Student: The target is a bacterial methylated-DNA--[protein]-cysteine S-methyltransferase, with this sequence: MGNNRKLQERGRGHHTWWQKSEDKRGKGVQIDYMVVENSLGWLLVAATQQGTCSVMLGDSESDLLGELQQKFPRARITRDEQKLKSQVEILLACLAGRQPSLGSPLDEQGTPFQRRVWEELRSIPRGTTISYSELAKRIDRPKAVRAVASACARNPVAIITPCHRVVRLNGDLGGYRWGLERKRRLLAAEQA

The starting binder is: MSEEELDELYVEAQVEMSEALEAILNNPNASEEEKADARRKLEELDRGVTPAEFAQMVAEFLQ

Backbone model:
């Protein structure tokens, strides 16, 4: 426990600073979204002017819209199926195990560490998995396995940022923000 | 201090908390209540915590 005072000071400082940033999420931003039913339930895709900012899987359309609104409480959020149709078609192909090229940019909102993790996730090939500890090593942070797992759990863009491809060393699936059954089915589809 | 530097300190703090909690699990003199609390906190860290939740965890740990 030799670093208890430093730990307290670091935790307190980070909390205050980030709380102010979160209160302004989405201010002055337009977010367009589309939601569709599919074999895994419902899929929501949302984008800012900068790119795709959210891809979520869930059990109902209203729950997913609620999650989007909570994530961007100050944004103007509008359904626009014509704008998002091509991204949705690409994502539905990915659910079937295909890997079409996503031609549009991402606008992933997160800390620098989270963005490093999410970028490294995108290097994991379809049909393969790595462990959380291997992912931590790949970003030069081998001691930060739990922080890496936390960043995976905070992944804003399902499927495109393939956090479903990270598992525990013993082969257990670990966690998945959108449910372990969906994780299992995504991995199985990628083997086909 | 830059956003990256603050984020780095946060990641370092999470590593230190994890190590402290694991030390409790490996301490033969720790009570079963202390070990159960450490396991719960490690599970919270594994699922991911907000900055507010982490600050609360640190405050509770240092009591």
């Amino acid at each position: 426990m030799g670093n208890n005072r430093k730990l307290q000071e670091r935790g307190r400082g980070h909390h205050t600073w980030w709380q102010k940033s979160e209160d302004k999420r989405g201010k002055g931003v337009q977010i367009d979204y589309m939601v569709v039913e599919n074999s895994l339930g419902w899929l929501l895709v949302a984008a800012t002017q900068q790119g795709t900012c959210s891809v979520m899987l869930g059990d109902s359309e209203s729950d997913l819209l609620g999650e989007l609104q909570q994530k961007f409480p100050r944004a103007r959020i509008t359904r626009d199926e014509q704008k998002l149709k091509s991204q949705v078609e690409i994502l539905l192909a990915c659910l079937a195990g295909r890997q079409p090229s996503l031609g549009s940019p991402l606008d992933e909102q997160g800390t620098p560490f989270q963005r490093r993790v999410w970028e490294e996730l995108r290097s994991i090939p379809r049909g393969t998995t790595i462990s959380y500890s291997e992912l931590a090593k790949r970003i030069d942070r081998p001691k930060a396995v739990r922080a890496v797992a936390s960043a995976c759990a905070r992944n804003p863009v399902a499927i495109i940022t393939p956090c479903h491809r990270v598992v525990r060393l013993n082969g257990d699936l670990g966690g998945y923000r959108w449910g372990l059954e969906r994780k299992r089915r995504l991995l199985a589809a990628e083997q086909a | 201090m830059s956003e990256e530097e603050l984020d780095e300190l946060y990641v370092e703090a999470q590593v230190e908390m994890s190590e402290a909690l694991e030390a409790i699990l490996n301490n033969p003199n720790a009570s079963e209540e202390e070990k159960a609390d450490a396991r719960r906190k490690l599970e919270e860290l594994d699922r991911g915590v907000t900055p507010a939740e982490f600050a609360q965890m640190v405050a509770e740990f240092l009591q």

How does it sit?

Tutor: The structures and outcomes here all come from prediction, and no binding has been measured. The binder has three helices. In the first, Asp7 and Val11 meet target Phe113, while Glu8, Glu16 and Glu22 form salt bridges with target Arg141, Arg10 and Arg146. The second helix also rests against Arg146, and the third lies along the target's N-terminal helix.

Student: The first step is L45M, in the second helix, where binder Leu45 packs against target Arg146. Does it outperform the start?

Tutor: Yes, it is predicted to, and it becomes the working design. Met45 only grazes target Arg146 and Ser150, but binder Val49 gains a backbone hydrogen bond to Ser150. The unbranched side chain may let the neighboring loop settle closer.

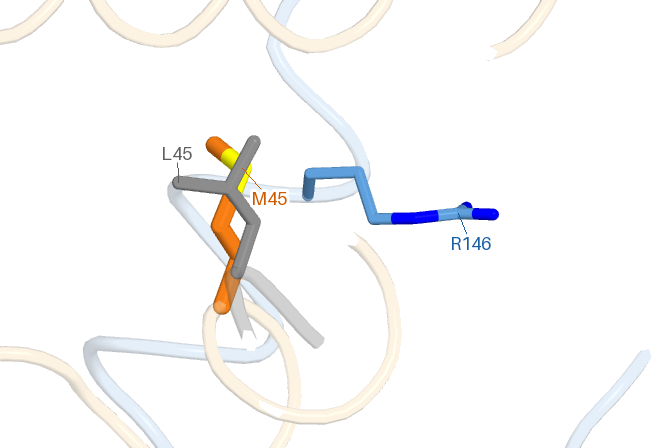
L45M beside target Arg146, with the old side chain gray, the new one orange and target residues blue. Here and below, any dashes link polar atoms that lie close in one sampled model; the text goes by what most predictions agree on, which may be fewer bonds.

Student: Binder Asp7 touches target Pro112 and hydrogen-bonds to Thr111 and the Phe113 backbone. Predict the consequence of D7L.

Tutor: Probably much weaker engagement, so Asp7 stays. No reliable pose emerges. Leucine is similar in size, but its side chain cannot accept hydrogen bonds, which suggests that those bonds anchor the first helix.

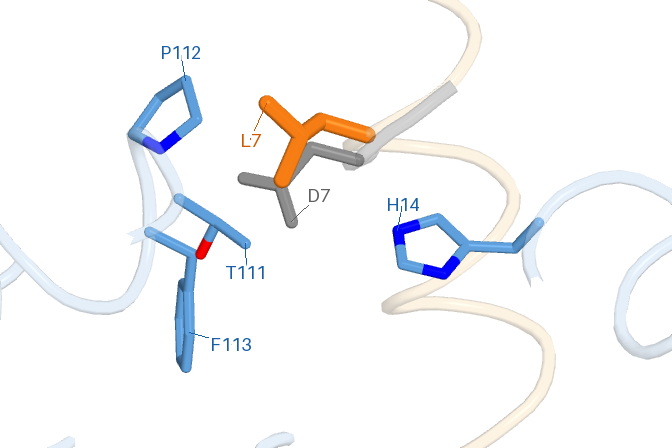
D7L with target His14, Thr111, Pro112 and Phe113.

Student: Binder Leu42, in the second helix, also lies against target Arg146. Is L42M a gain or a loss?

Tutor: A predicted gain, and it is carried forward. Met42 keeps that contact, and binder Ala13 now meets target Arg10. A flexible side chain may fit better along the arginine's carbon stem, though the contacts do not settle why.

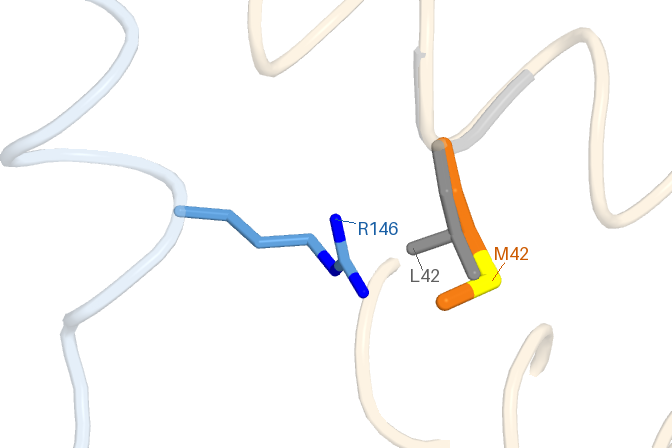
L42M beside target Arg146.

Student: Binder Gly48, in the loop after the second helix, brushes target Ser150, Ala153 and Arg154. What would you expect G48A to do to binding?

Tutor: Probably weaken it greatly, so we keep glycine. Ala48 makes no lasting contact and the binder shifts, losing its hold on target His14 and Arg10. The loop may need a backbone shape that glycine adopts easily, or lack room for a methyl group.

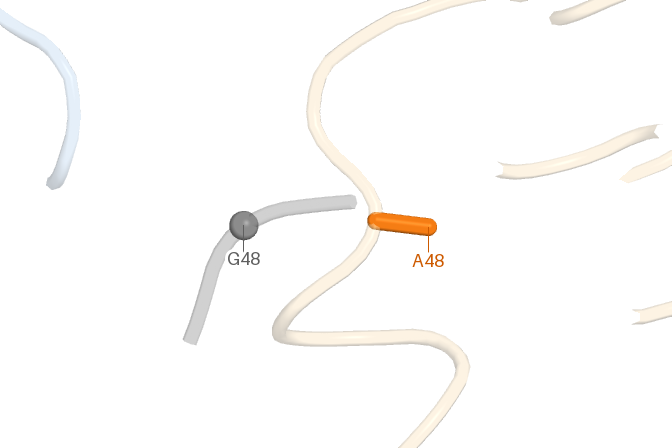
The G48A replacement in the binder's loop.

Student: Next come Y10E, S18D and F61W together. Binder Tyr10 rests on target His14, Ser18 on Arg146, and Phe61 grazes Asn4. Does this variant beat the working design?

Tutor: No, it is predicted to do far worse and is dropped. The model finds no convincing placement. Losing the tyrosine ring against His14 could matter, as could tryptophan's bulk, but the three effects cannot be separated.

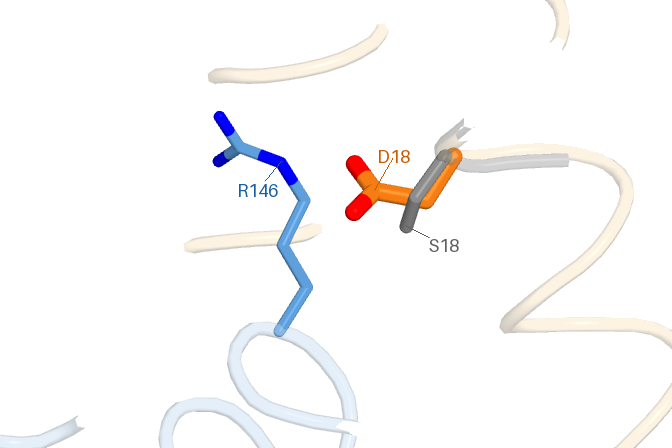
S18D, one of this step's replacements, beside target Arg146.

Student: Binder Met42 packs against target Arg146, while Thr50 and Ala52 lightly touch Arg154 and Trp18. What follows from M42F, T50R and A52I?

Tutor: Probably far weaker engagement, and none is kept. Phe42 still meets Arg146, Arg50 brushes target Glu22, and Ile52 lies on Gly11 and His15. The binder moves, giving up packing on target His14, Arg10 and Ala147. The larger side chains may buy new contacts at the cost of the earlier fit.

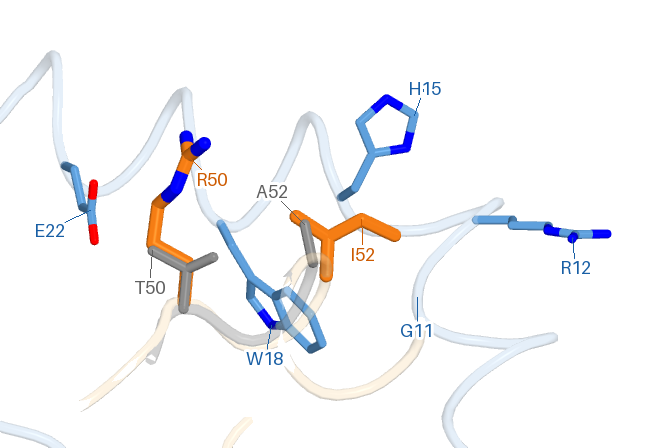
A52I and T50R with target Gly11, Arg12, His15, Trp18 and Glu22.

Student: Binder Arg47, ending the second helix, skims target Ala153, and Thr50 and Ala52 are as before. Are R47Q, T50M and A52V together a gain or a loss?

Tutor: A large predicted loss, so the working design stands. Gln47 grazes target Arg154, Met50 has no stable partner, and Val52 meets Asn4. The shifted binder loses the Arg10 salt bridge and the Ser150 hydrogen bond. Both variants that enlarge positions 50 and 52 move the binder, hinting at limited room, although neither position is tested alone.

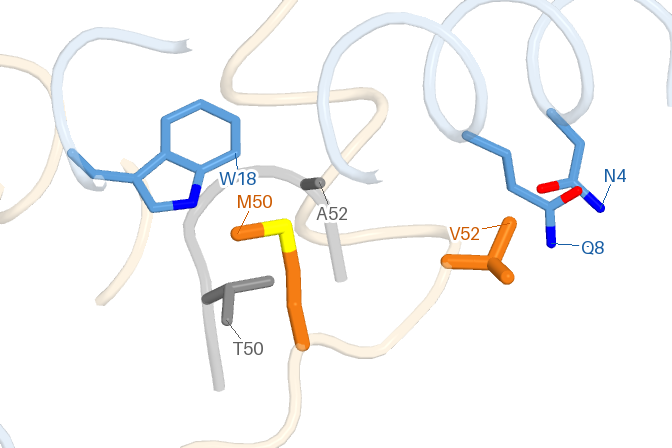
T50M and A52V with target Asn4, Gln8 and Trp18.

Student: Binder Val15 sits against target Lys143 and Ala144, Glu16 pairs with Arg10, and Pro51 rests on Trp18. What should V15Y, E16D and P51Y do to binding?

Tutor: Probably weaken it severely, and they are discarded. No dependable pose is found. Two tyrosines may crowd compact sites, and the shorter aspartate may not reach Arg10, but any of the three could be responsible.

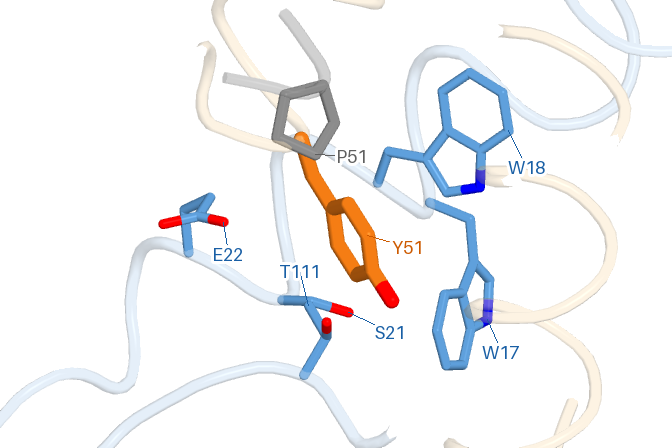
P51Y with target Trp17, Trp18, Ser21, Glu22 and Thr111.

Student: Now Q14M, S18D and R47Q. Binder Gln14 packs against target Ala147, Ser18 against Arg146, and Arg47 skims Ala153. Does this outperform the working design?

Tutor: Yes, in the prediction, and all three are carried forward. Met14 stays on Ala147, Asp18 adds a salt bridge to Arg146, and Gln47 still skims Ala153. Methionine plausibly suits the nonpolar alanine, and aspartate complements the arginine's charge, but the credit belongs to the set. S18D and R47Q each appeared in an earlier losing combination, so a poor combination need not condemn every member.

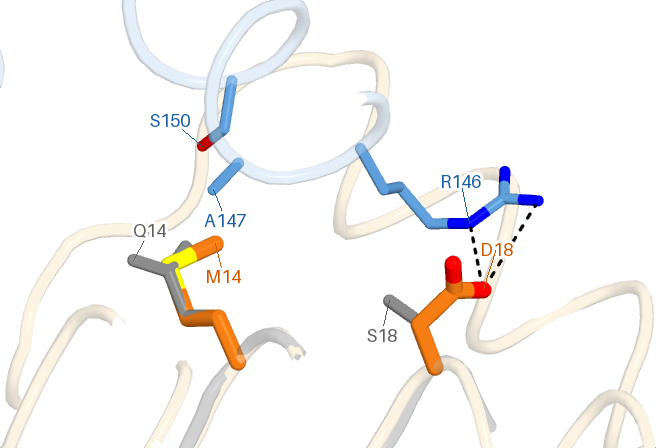
Q14M and S18D with target Arg146, Ala147 and Ser150.

Student: Binder Met14 touches target Ala147, Met45 lies on Arg146, and the backbones of Met45 and Val49 hydrogen-bond to Ser150. Predict the consequence of M14F, M45L and V49F.

Tutor: Probably much weaker engagement, so we keep none. Phe14 spreads across Arg146, Ala147 and Ser150, and Phe49 retains its hydrogen bond. Leu45 stays on Arg146 but loses its bond to Ser150, and binder Ala13 leaves target Arg10. Restoring leucine undoes an earlier gain and may contribute, though the rings could also disturb the fit.

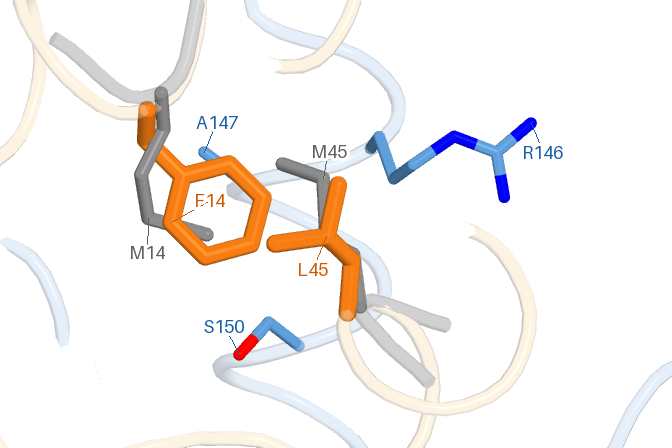
M14F and M45L with target Arg146, Ala147 and Ser150.

Student: Binder Glu60, in the third helix, has no regular contact with the target. Is E60D a gain or a loss?

Tutor: Seemingly neither. The prediction is a wash, and Glu60 stays. Asp60 also makes no lasting contact, though binder Phe54 picks up target Gly11. Shortening an acid away from the interface presumably matters little.

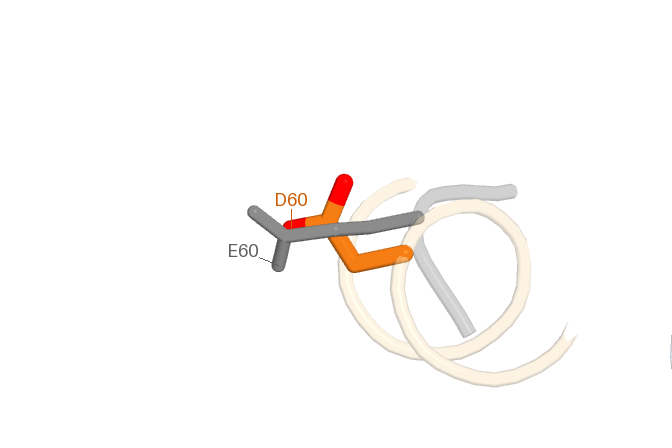
The E60D replacement in the binder's third helix.

Student: Binder Glu43, in the second helix, just reaches target Arg168. What would you expect from E43D?

Tutor: Probably no real change in binding, and it is not adopted. Asp43 loses that faint touch, which apparently contributes little.

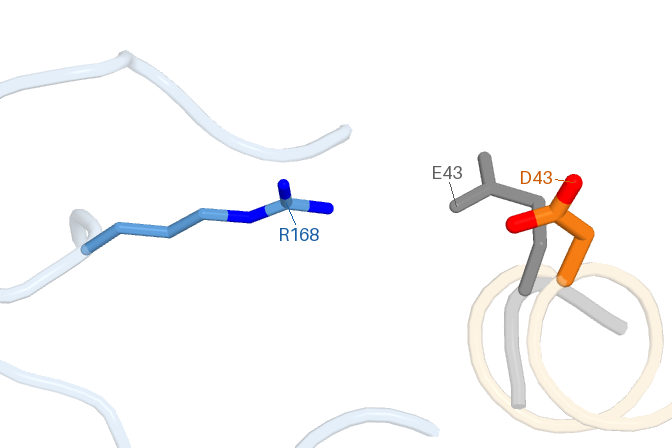
E43D near target Arg168.

Student: Binder Asp7 holds the target's Thr111 to Phe113 stretch, while Met17 and Gln47 graze Leu7 and Ala153. Do D7S, M17F and Q47V improve on the working design?

Tutor: No, they are predicted to fall far below it and are left out. Ser7 bonds to Thr111 but loses Pro112 and Phe113. Phe17 meets target Arg146, and Val47 brushes Ala149, Ala153 and Arg168. The binder shifts, gaining a salt bridge to Lys143 but losing the one from its Glu22 to Arg146. A weakened anchor at position 7 would agree with D7L, though the other replacements may share the blame.

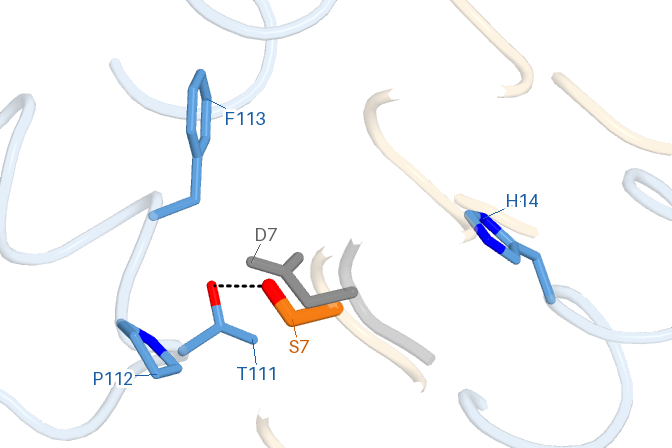
D7S with target His14, Thr111, Pro112 and Phe113.

Student: Binder Met42 still lies against target Arg146. What does M42Q do to engagement?

Tutor: Probably little, so Met42 remains. Gln42 keeps the packing and adds a hydrogen bond to Arg146, without a clear predicted benefit. Methionine and glutamine are both long and flexible, so shape may matter more here than polarity.

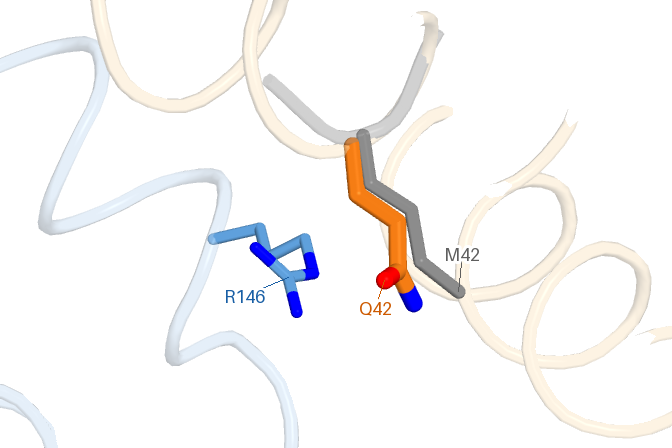
M42Q beside target Arg146.

Student: Binder Val11, in the first helix, packs against target Phe113. Is V11Y a gain or a loss?

Tutor: A large predicted loss, so valine stays. Tyr11 touches Phe113 and also reaches target Arg141 and Ala144. Those contacts alone do not explain the drop, but the ring may be too bulky for a site that suits valine.

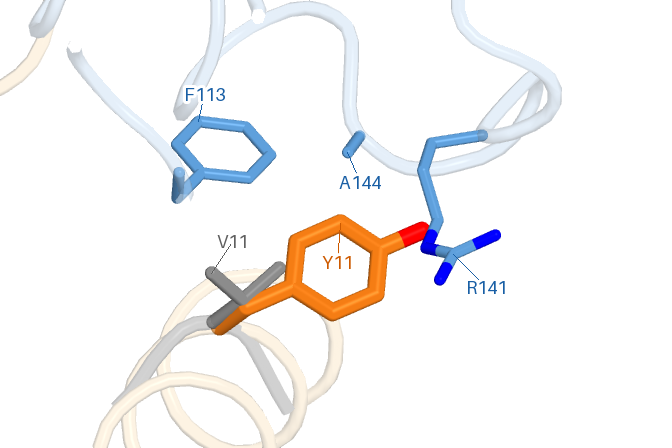
V11Y with target Phe113, Arg141 and Ala144.

Student: Which design is best overall?

Tutor: The one combining Q14M, S18D, L42M, L45M and R47Q. It has a confidently modelled interface and is predicted to bind far better than the start. Its sequence is: MSEEELDELYVEAMVEMDEALEAILNNPNASEEEKADARRKMEEMDQGVTPAEFAQMVAEFLQ

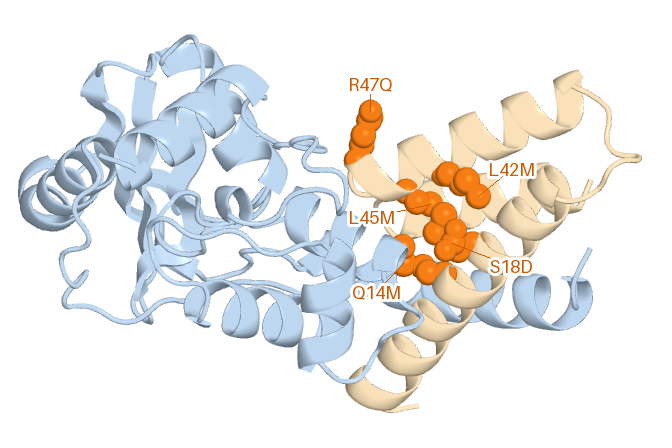
The whole final complex, with the target pale blue, the binder pale orange and side chains that differ from the start as orange spheres.

Student: What does this target want from a binder?

Tutor: The predictions favor Asp7 hydrogen-bonding to target Thr111 and the Phe113 backbone, with compact Val11 alongside. Around target Arg146, they favor acids at binder positions 18, 22 and 46, methionine at 45, and methionine or glutamine at 42. Gly48 is preferred in the loop, flanked by backbone bonds from positions 45 and 49 to target Ser150.

The best design also keeps Met14 on target Ala147, Tyr10 on His14, Pro51 on Trp18, and salt bridges from Glu8 and Glu16 to Arg141 and Arg10, though none of these is tested alone. Shortening the acids at 43 and 60 makes little predicted difference.

The predictions argue against removing Asp7's hydrogen bonds or enlarging Val11 or Gly48. Less certainly, because the replacements come in groups, they discourage aromatic rings at 14, 15 and 51 and extra bulk at 50 and 52.